# Minibinder edits against hydrogenase 2 maturation protease

The target was a bacterial hydrogenase 2 maturation protease.

Target sequence: MTDRAPILVLGLGNELFTDEGLGIHAARRIEAMGLEGVDVLDGGTLGIALLPELEGRDAVLILDAMIMPEEPPGTVVKLQENELDRPVQMLFSAHQFGIGETIAAARLVGQAPTRLTAVGMVPFSLETGYGLSPEADGALVHMIDEALDVLTGWGIHA

Starting minibinder: MTEEEIIEKGKKLTRELMKEPENHNRQLVVALLNESVKVAAEMSLNAEGEPELEVLVYGKGPVSEEEQEMGERIAEKLFEAYKEELKKLQ

In silico complex, binder last:
């Protein structure tokens, strides 16, 4: 039996559209740290297979680009579980596979994670192109720092 | 619950979801097949407006062939209801 970690870091986004890949790049940086008690997944390839990955986790940290027209590019935002319930798809990349519906479905069957937080960064670019814009790449450390603060608050030693 | 009872409940849920316009383009329905195995049915409209079904049968351990086939049959019946409801919107 392979034990799953109680905490999941889930990177969302699309690397083919520059900073739409922010969540995936941030997740990779966190995965490279080898934190105990944390599973890291690239959610951009999971589709509805995301359901079993969310179910039964103690906590899930979502990392994604965040579309906030009134905030400057590079702004890092943390959204708590109650802020995620309604407009997840409207706050994150428009091309997500319905993370909000997936969370709602998990709640209906009583298997949603107890703690759910999202950390996002406002993108500098959403043009086609593989890899982060130079500006987003330079600012990625701020997104990762905020993600690590969340994980530390959940008992992970980074 | 029997397969038929699961299908009947799933069809009711699909029809209830269709009462809200936000569910017309995409629905995700999850049903328990037994104590440990579930089926997820994602029913949606593609870029051409044609209905599509994606099915995942999953559990904590391996899913038997019988469970996989049961989940697929259930999802297909829910998809039939989804398509029937879509026709009513025309």

All structures and binding outcomes here were predicted by computation, not measured.

## Alanine 31 to leucine

The first candidate changed alanine 31 to leucine in the binder's first strand, where Ala31 had no consistent target contact. The edit was expected to enhance affinity, and the candidate became the incumbent, the design on which further edits were made. Leu31 had no consistent contact either, so the interface offered no explanation.

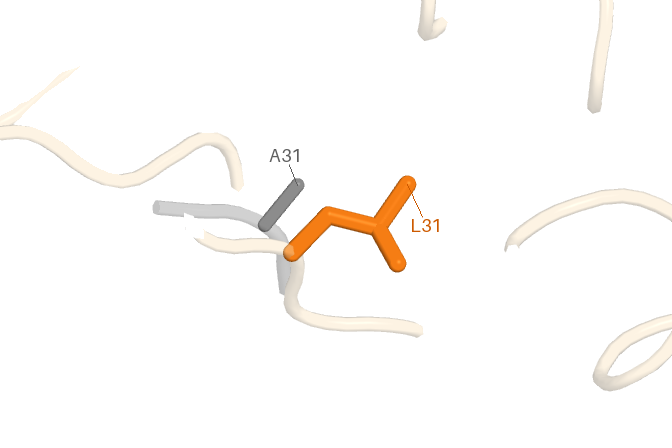
Alanine 31 to leucine, with no target residue near enough to draw; close-ups show old side chains in gray, new ones in orange and target residues in blue. Each close-up shows one of several predicted models, with close polar atoms joined by dashes; a bond that most other predictions lack is treated as absent in the text.

## Tyrosine 58 to isoleucine

In the binder's third strand, Tyr58 rested against target Pro52 and Glu55 and hydrogen-bonded to Glu55. Changing it to isoleucine was predicted to be strongly deleterious, and the incumbent stayed. The candidate could not be placed reliably on the target, possibly because isoleucine lacks both the ring and a hydrogen-bond donor.

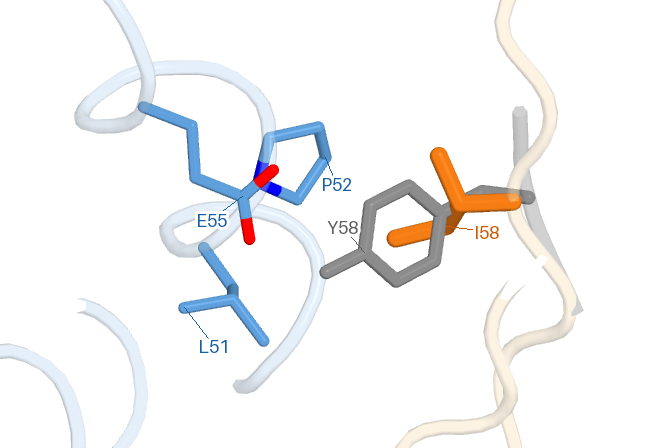
Tyrosine 58 to isoleucine, overlaid on the earlier design's pose, with target Leu51, Pro52 and Glu55.

## Glutamate 42 to methionine and leucine 56 to serine

Binder Glu42, in the second strand, contacted target Ile48, while Leu56, in the third, covered Ile48 and Pro52. Together, the replacements were expected to reduce affinity sharply and were dropped. No dependable binding mode emerged. Small, polar serine may have left the hydrophobic patch uncovered, although the edits were not separated.

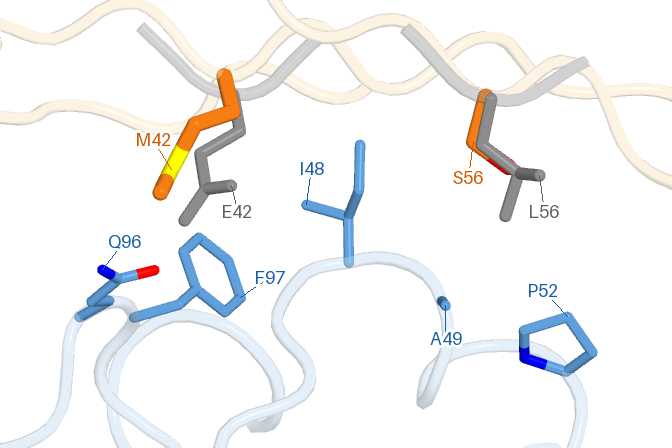
Glutamate 42 to methionine and leucine 56 to serine, with target Ile48, Ala49, Pro52, Gln96 and Phe97.

## Leucine 32 to asparagine and tyrosine 58 to tryptophan

This candidate altered first-strand Leu32, which had no regular target contact, and Tyr58, the binder's partner for target Pro52 and Glu55. The pair was predicted to be beneficial and entered the incumbent.

Asn32 remained clear of the target. Trp58 packed against Leu51 and Pro52 and kept the hydrogen bond to Glu55, plausibly because tryptophan combines a broad ring with an NH donor. Binder Leu28 and Val30 gained contact with target Leu108, while Leu28 left target Thr102 and binder Arg26 lost its salt bridge to Glu101. Neither edit could be credited alone.

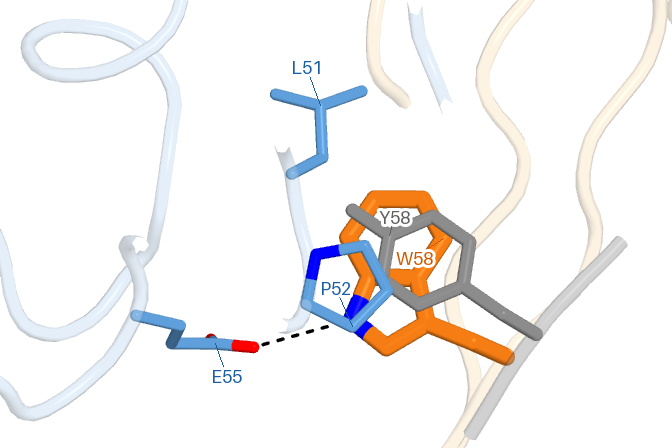
Tyrosine 58 to tryptophan, with target Leu51, Pro52 and Glu55.

## Valine 30 to alanine

Val30, in the binder's first strand, touched target Leu51 and Leu108. Trimming it to alanine was expected to enhance affinity, and the edit was kept.

Ala30 sat against target Ala105 instead. Binder Leu13 now reached target Leu108, Asn32 reached Val109, and Leu28 traded Leu108 for Thr102, while binder Glu42 eased away from Ile48. The smaller side chain probably let the strand settle against the target helix.

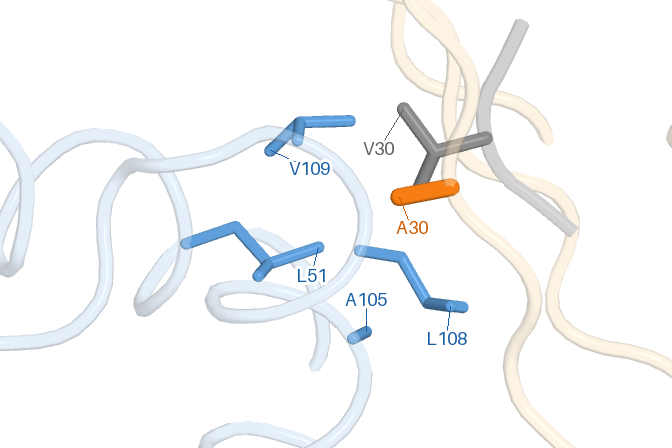
Valine 30 to alanine, with target Leu51, Ala105, Leu108 and Val109.

## Asparagine 23 to tyrosine

Asn23 lay in a binder loop without a persistent target contact. Tyrosine there was predicted to be deleterious and was not adopted. Its ring only grazed target Glu101, which did little to explain the result.

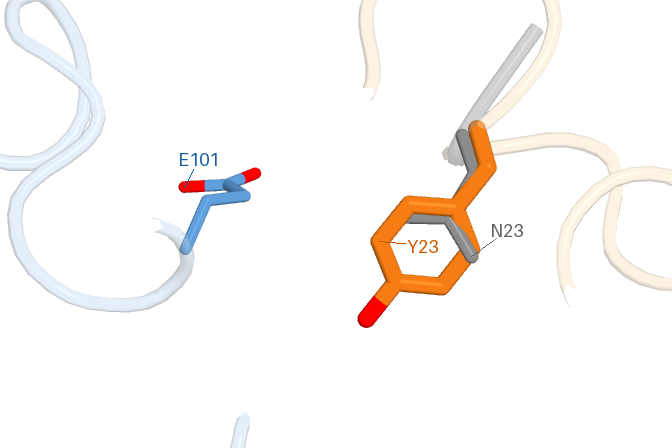
Asparagine 23 to tyrosine, with target Glu101.

## Leucine 31 to methionine

By this point, binder Leu31 lightly brushed target Val109. The change to methionine was predicted to be neutral, so leucine remained. Met31 made the same marginal contact, as might be expected of a similarly sized hydrophobic residue.

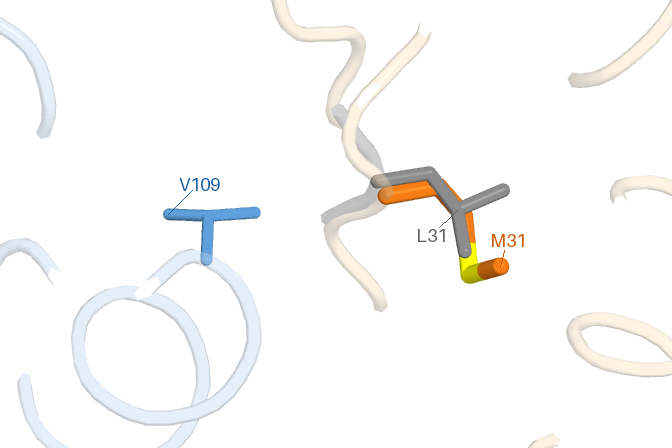
Leucine 31 to methionine, with target Val109.

## Glutamate 42 to lysine

The next edit reversed the charge of binder Glu42, which only skimmed target Ile48. Affinity was expected to be essentially unchanged, and the incumbent stood. Lys42 skimmed Ile48 too, and binder Arg26 gained a hydrogen bond to the backbone of target Gln96. Charge apparently mattered little beside this nonpolar residue.

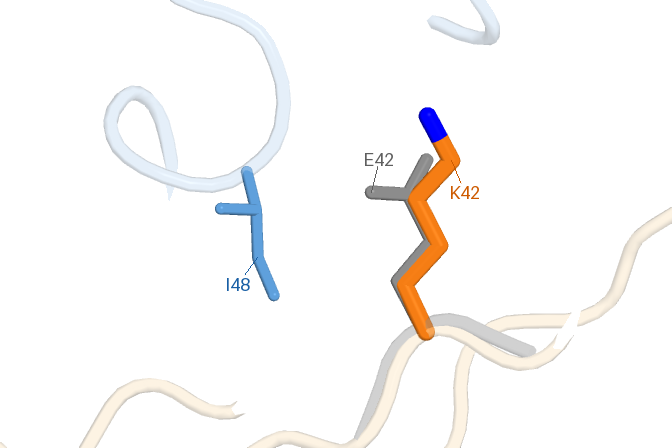
Glutamate 42 to lysine, with target Ile48.

## Leucine 56 to tryptophan

Binder Leu56, seated on target Ile48 and Pro52, was enlarged to tryptophan. A large reduction in affinity was expected, and the candidate was set aside. Its position on the target was uncertain, suggesting that the rigid double ring did not fit where leucine had.

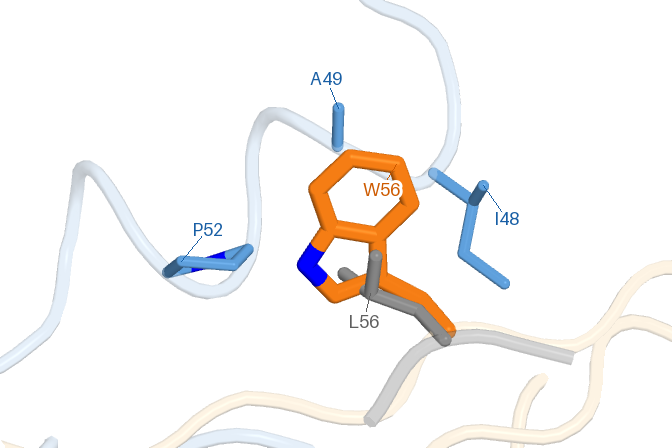
Leucine 56 to tryptophan, with target Ile48, Ala49 and Pro52.

## Leucine 28 to valine

Leu28, in the binder's first strand, contacted target Ile48, Leu51, Glu101, Thr102 and Ala105. Shortening it to valine was predicted to be beneficial, giving a new incumbent.

Val28 retained Ile48, Glu101 and Ala105. Binder Glu22 formed a backbone hydrogen bond with target Arg86, and binder Arg26 met target Gly98 and hydrogen-bonded to the Gln96 backbone, while binder Ala40 drew back from Ile48. Valine suits strands, and its compactness may have let the neighboring loop approach the target.

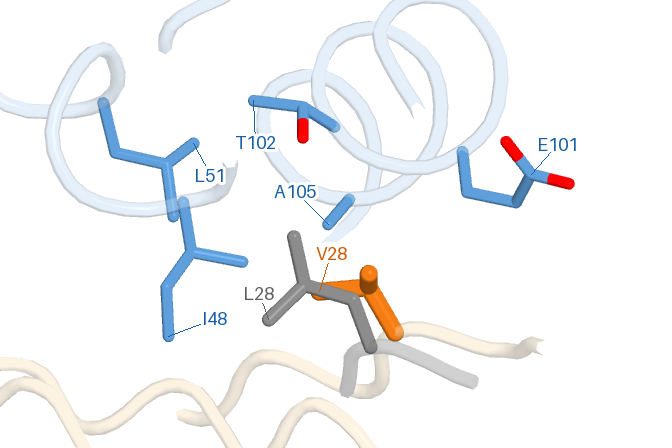
Leucine 28 to valine, with target Ile48, Leu51, Glu101, Thr102 and Ala105.

## Leucine 31 to tyrosine and alanine 40 to serine

Both binder residues touched the target only lightly: Leu31 at Val109, and second-strand Ala40 at Ile48 and Leu51. The combined edits were predicted to be highly deleterious and were discarded. The faint contacts persisted, but binder Leu56 lost target Leu51. Serine's hydroxyl may have suited the hydrophobic patch poorly, or tyrosine may have disturbed the binder's own packing; the contacts did not settle which.

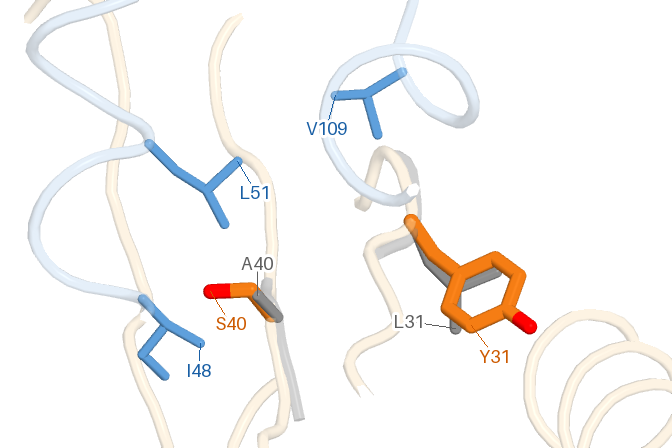
Leucine 31 to tyrosine and alanine 40 to serine, with target Ile48, Leu51 and Val109.

## Valine 28 to leucine and tyrosine 82 to tryptophan

Binder Val28 lay against target Ile48, Glu101 and Ala105, whereas Tyr82, in the binder's second helix, had no sustained target contact. This candidate was expected to reduce affinity, leaving the incumbent in place.

Trp82 stayed off the interface. Leu28 regained target Leu51 and Thr102, but binder Glu22 and Arg26 lost their hydrogen bonds to the target. This mirrored the earlier shortening and pointed to position 28, though a contribution from Trp82 could not be excluded.

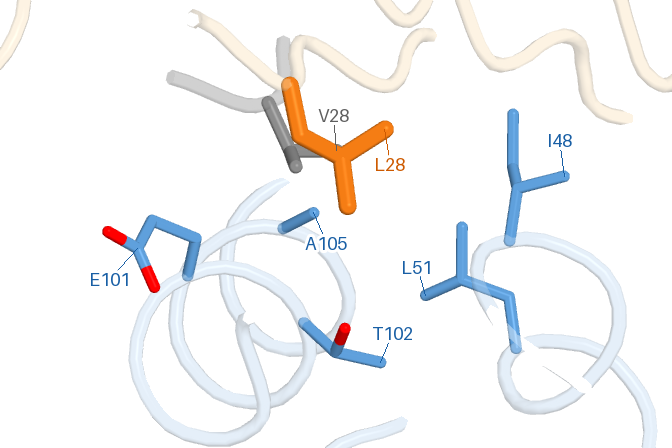
Valine 28 to leucine, with target Ile48, Leu51, Glu101, Thr102 and Ala105.

## Asparagine 32 to glutamine and lysine 38 to arginine

Binder Asn32 touched target Val109, and second-strand Lys38 formed a salt bridge with target Glu55 while contacting Val109 and Gln111. These conservative edits were predicted to be neutral together and were not carried forward. Gln32 made only glancing contact with Val109. Arg38 preserved the lysine's interactions, suggesting that either positive side chain could serve.

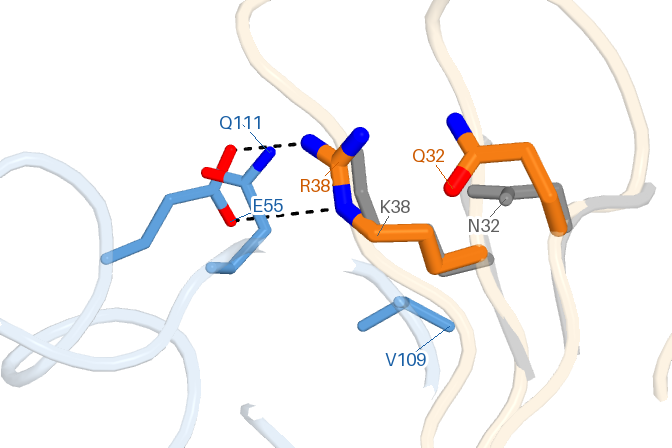
Asparagine 32 to glutamine and lysine 38 to arginine, with target Glu55, Val109 and Gln111.

## Leucine 56 to tyrosine

In the incumbent, Leu56 spanned target Ile48, Leu51 and Pro52. Substituting tyrosine was expected to reduce affinity greatly, so leucine was retained. Tyr56 exchanged Leu51 for Ala49, and binder Glu22 no longer packed against target Arg86. Like tryptophan, the ring probably matched this patch less well than a branched aliphatic chain.

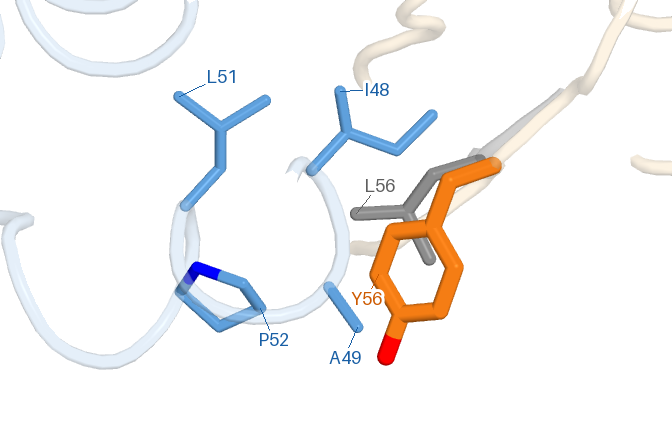
Leucine 56 to tyrosine, with target Ile48, Ala49, Leu51 and Pro52.

## Valine 28 to phenylalanine and alanine 30 to valine

These edits enlarged binder Val28, which met target Ile48, Glu101 and Ala105, and binder Ala30, which met Ala105 and Val109. The prediction was strongly deleterious, and neither edit was kept.

Phe28 contacted Ile48 and Phe97, Val30 contacted Leu108, and both lost Ala105. Binder Arg26 recovered its salt bridge to target Glu101, but binder Leu13 lost Leu108 and Glu22 lost Arg86. The combined bulk likely pushed the strand off the target helix.

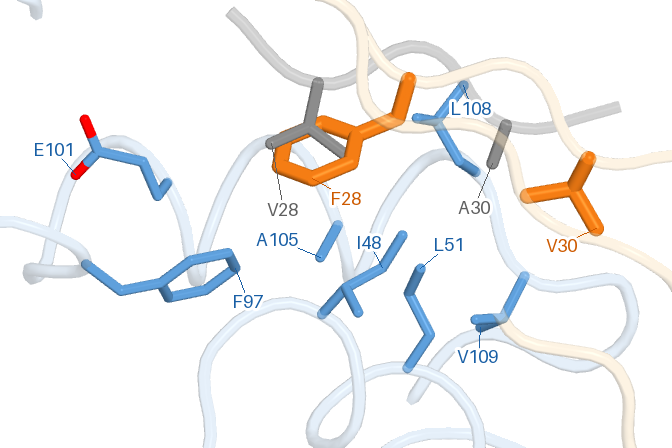
Valine 28 to phenylalanine and alanine 30 to valine, with target Ile48, Leu51, Phe97, Glu101, Ala105, Leu108 and Val109.

## Leucine 13 to tyrosine

Leu13, in the binder's first helix, leaned on target Leu108. Tyrosine was predicted to be neutral, and the incumbent was unchanged. Tyr13 kept that contact, although binder Leu56 lost target Leu51. The site apparently had room for either side chain.

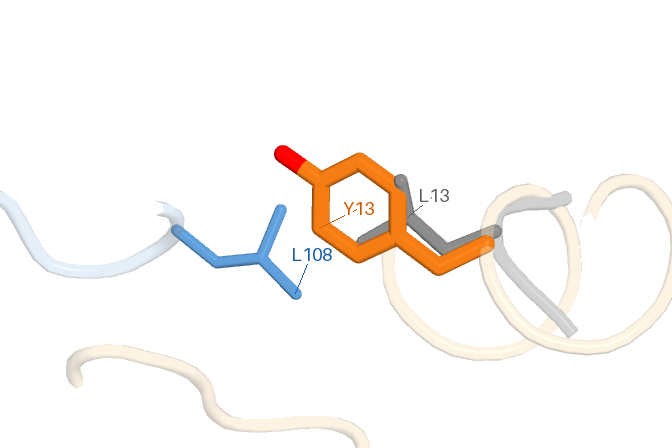
Leucine 13 to tyrosine, with target Leu108.

## The final design

The best design carried five edits: leucine 28 to valine, valine 30 to alanine, alanine 31 to leucine, leucine 32 to asparagine and tyrosine 58 to tryptophan. It had a confidently modeled interface and was expected to bind far more tightly than the starting design.

Final sequence: MTEEEIIEKGKKLTRELMKEPENHNRQVVALNLNESVKVAAEMSLNAEGEPELEVLVWGKGPVSEEEQEMGERIAEKLFEAYKEELKKLQ

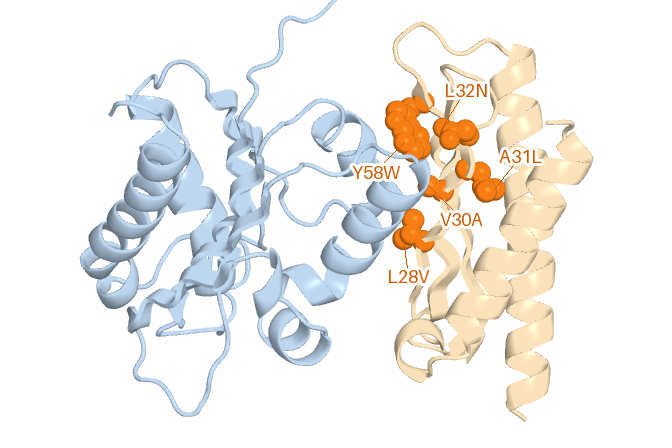
The final complex, with the target in pale blue, the binder in pale orange and side chains that differ from the start as orange spheres.

## What the predictions favored

At the target's Ile48, Leu51 and Pro52 patch, the predictions favored leucine at binder position 56 and an aromatic hydrogen-bond donor at 58, tryptophan or tyrosine, reaching target Glu55. Lysine or arginine at binder position 38 supplied a salt bridge to the same glutamate.

Against the target helix bearing Ala105, they favored small side chains: valine at binder position 28 and alanine at 30. With these, binder Leu13 reached target Leu108, and binder Glu22 and Arg26 hydrogen-bonded to target Arg86 and Gln96. Leucine or methionine suited binder position 31, for reasons the contacts did not reveal.

The predictions argued against extra bulk at binder positions 28 and 30, aromatic rings at 56, isoleucine at 58 and tyrosine at 23. Serine at 40 or 56 and tyrosine at 31 were also suspect, although each was tried only alongside another edit.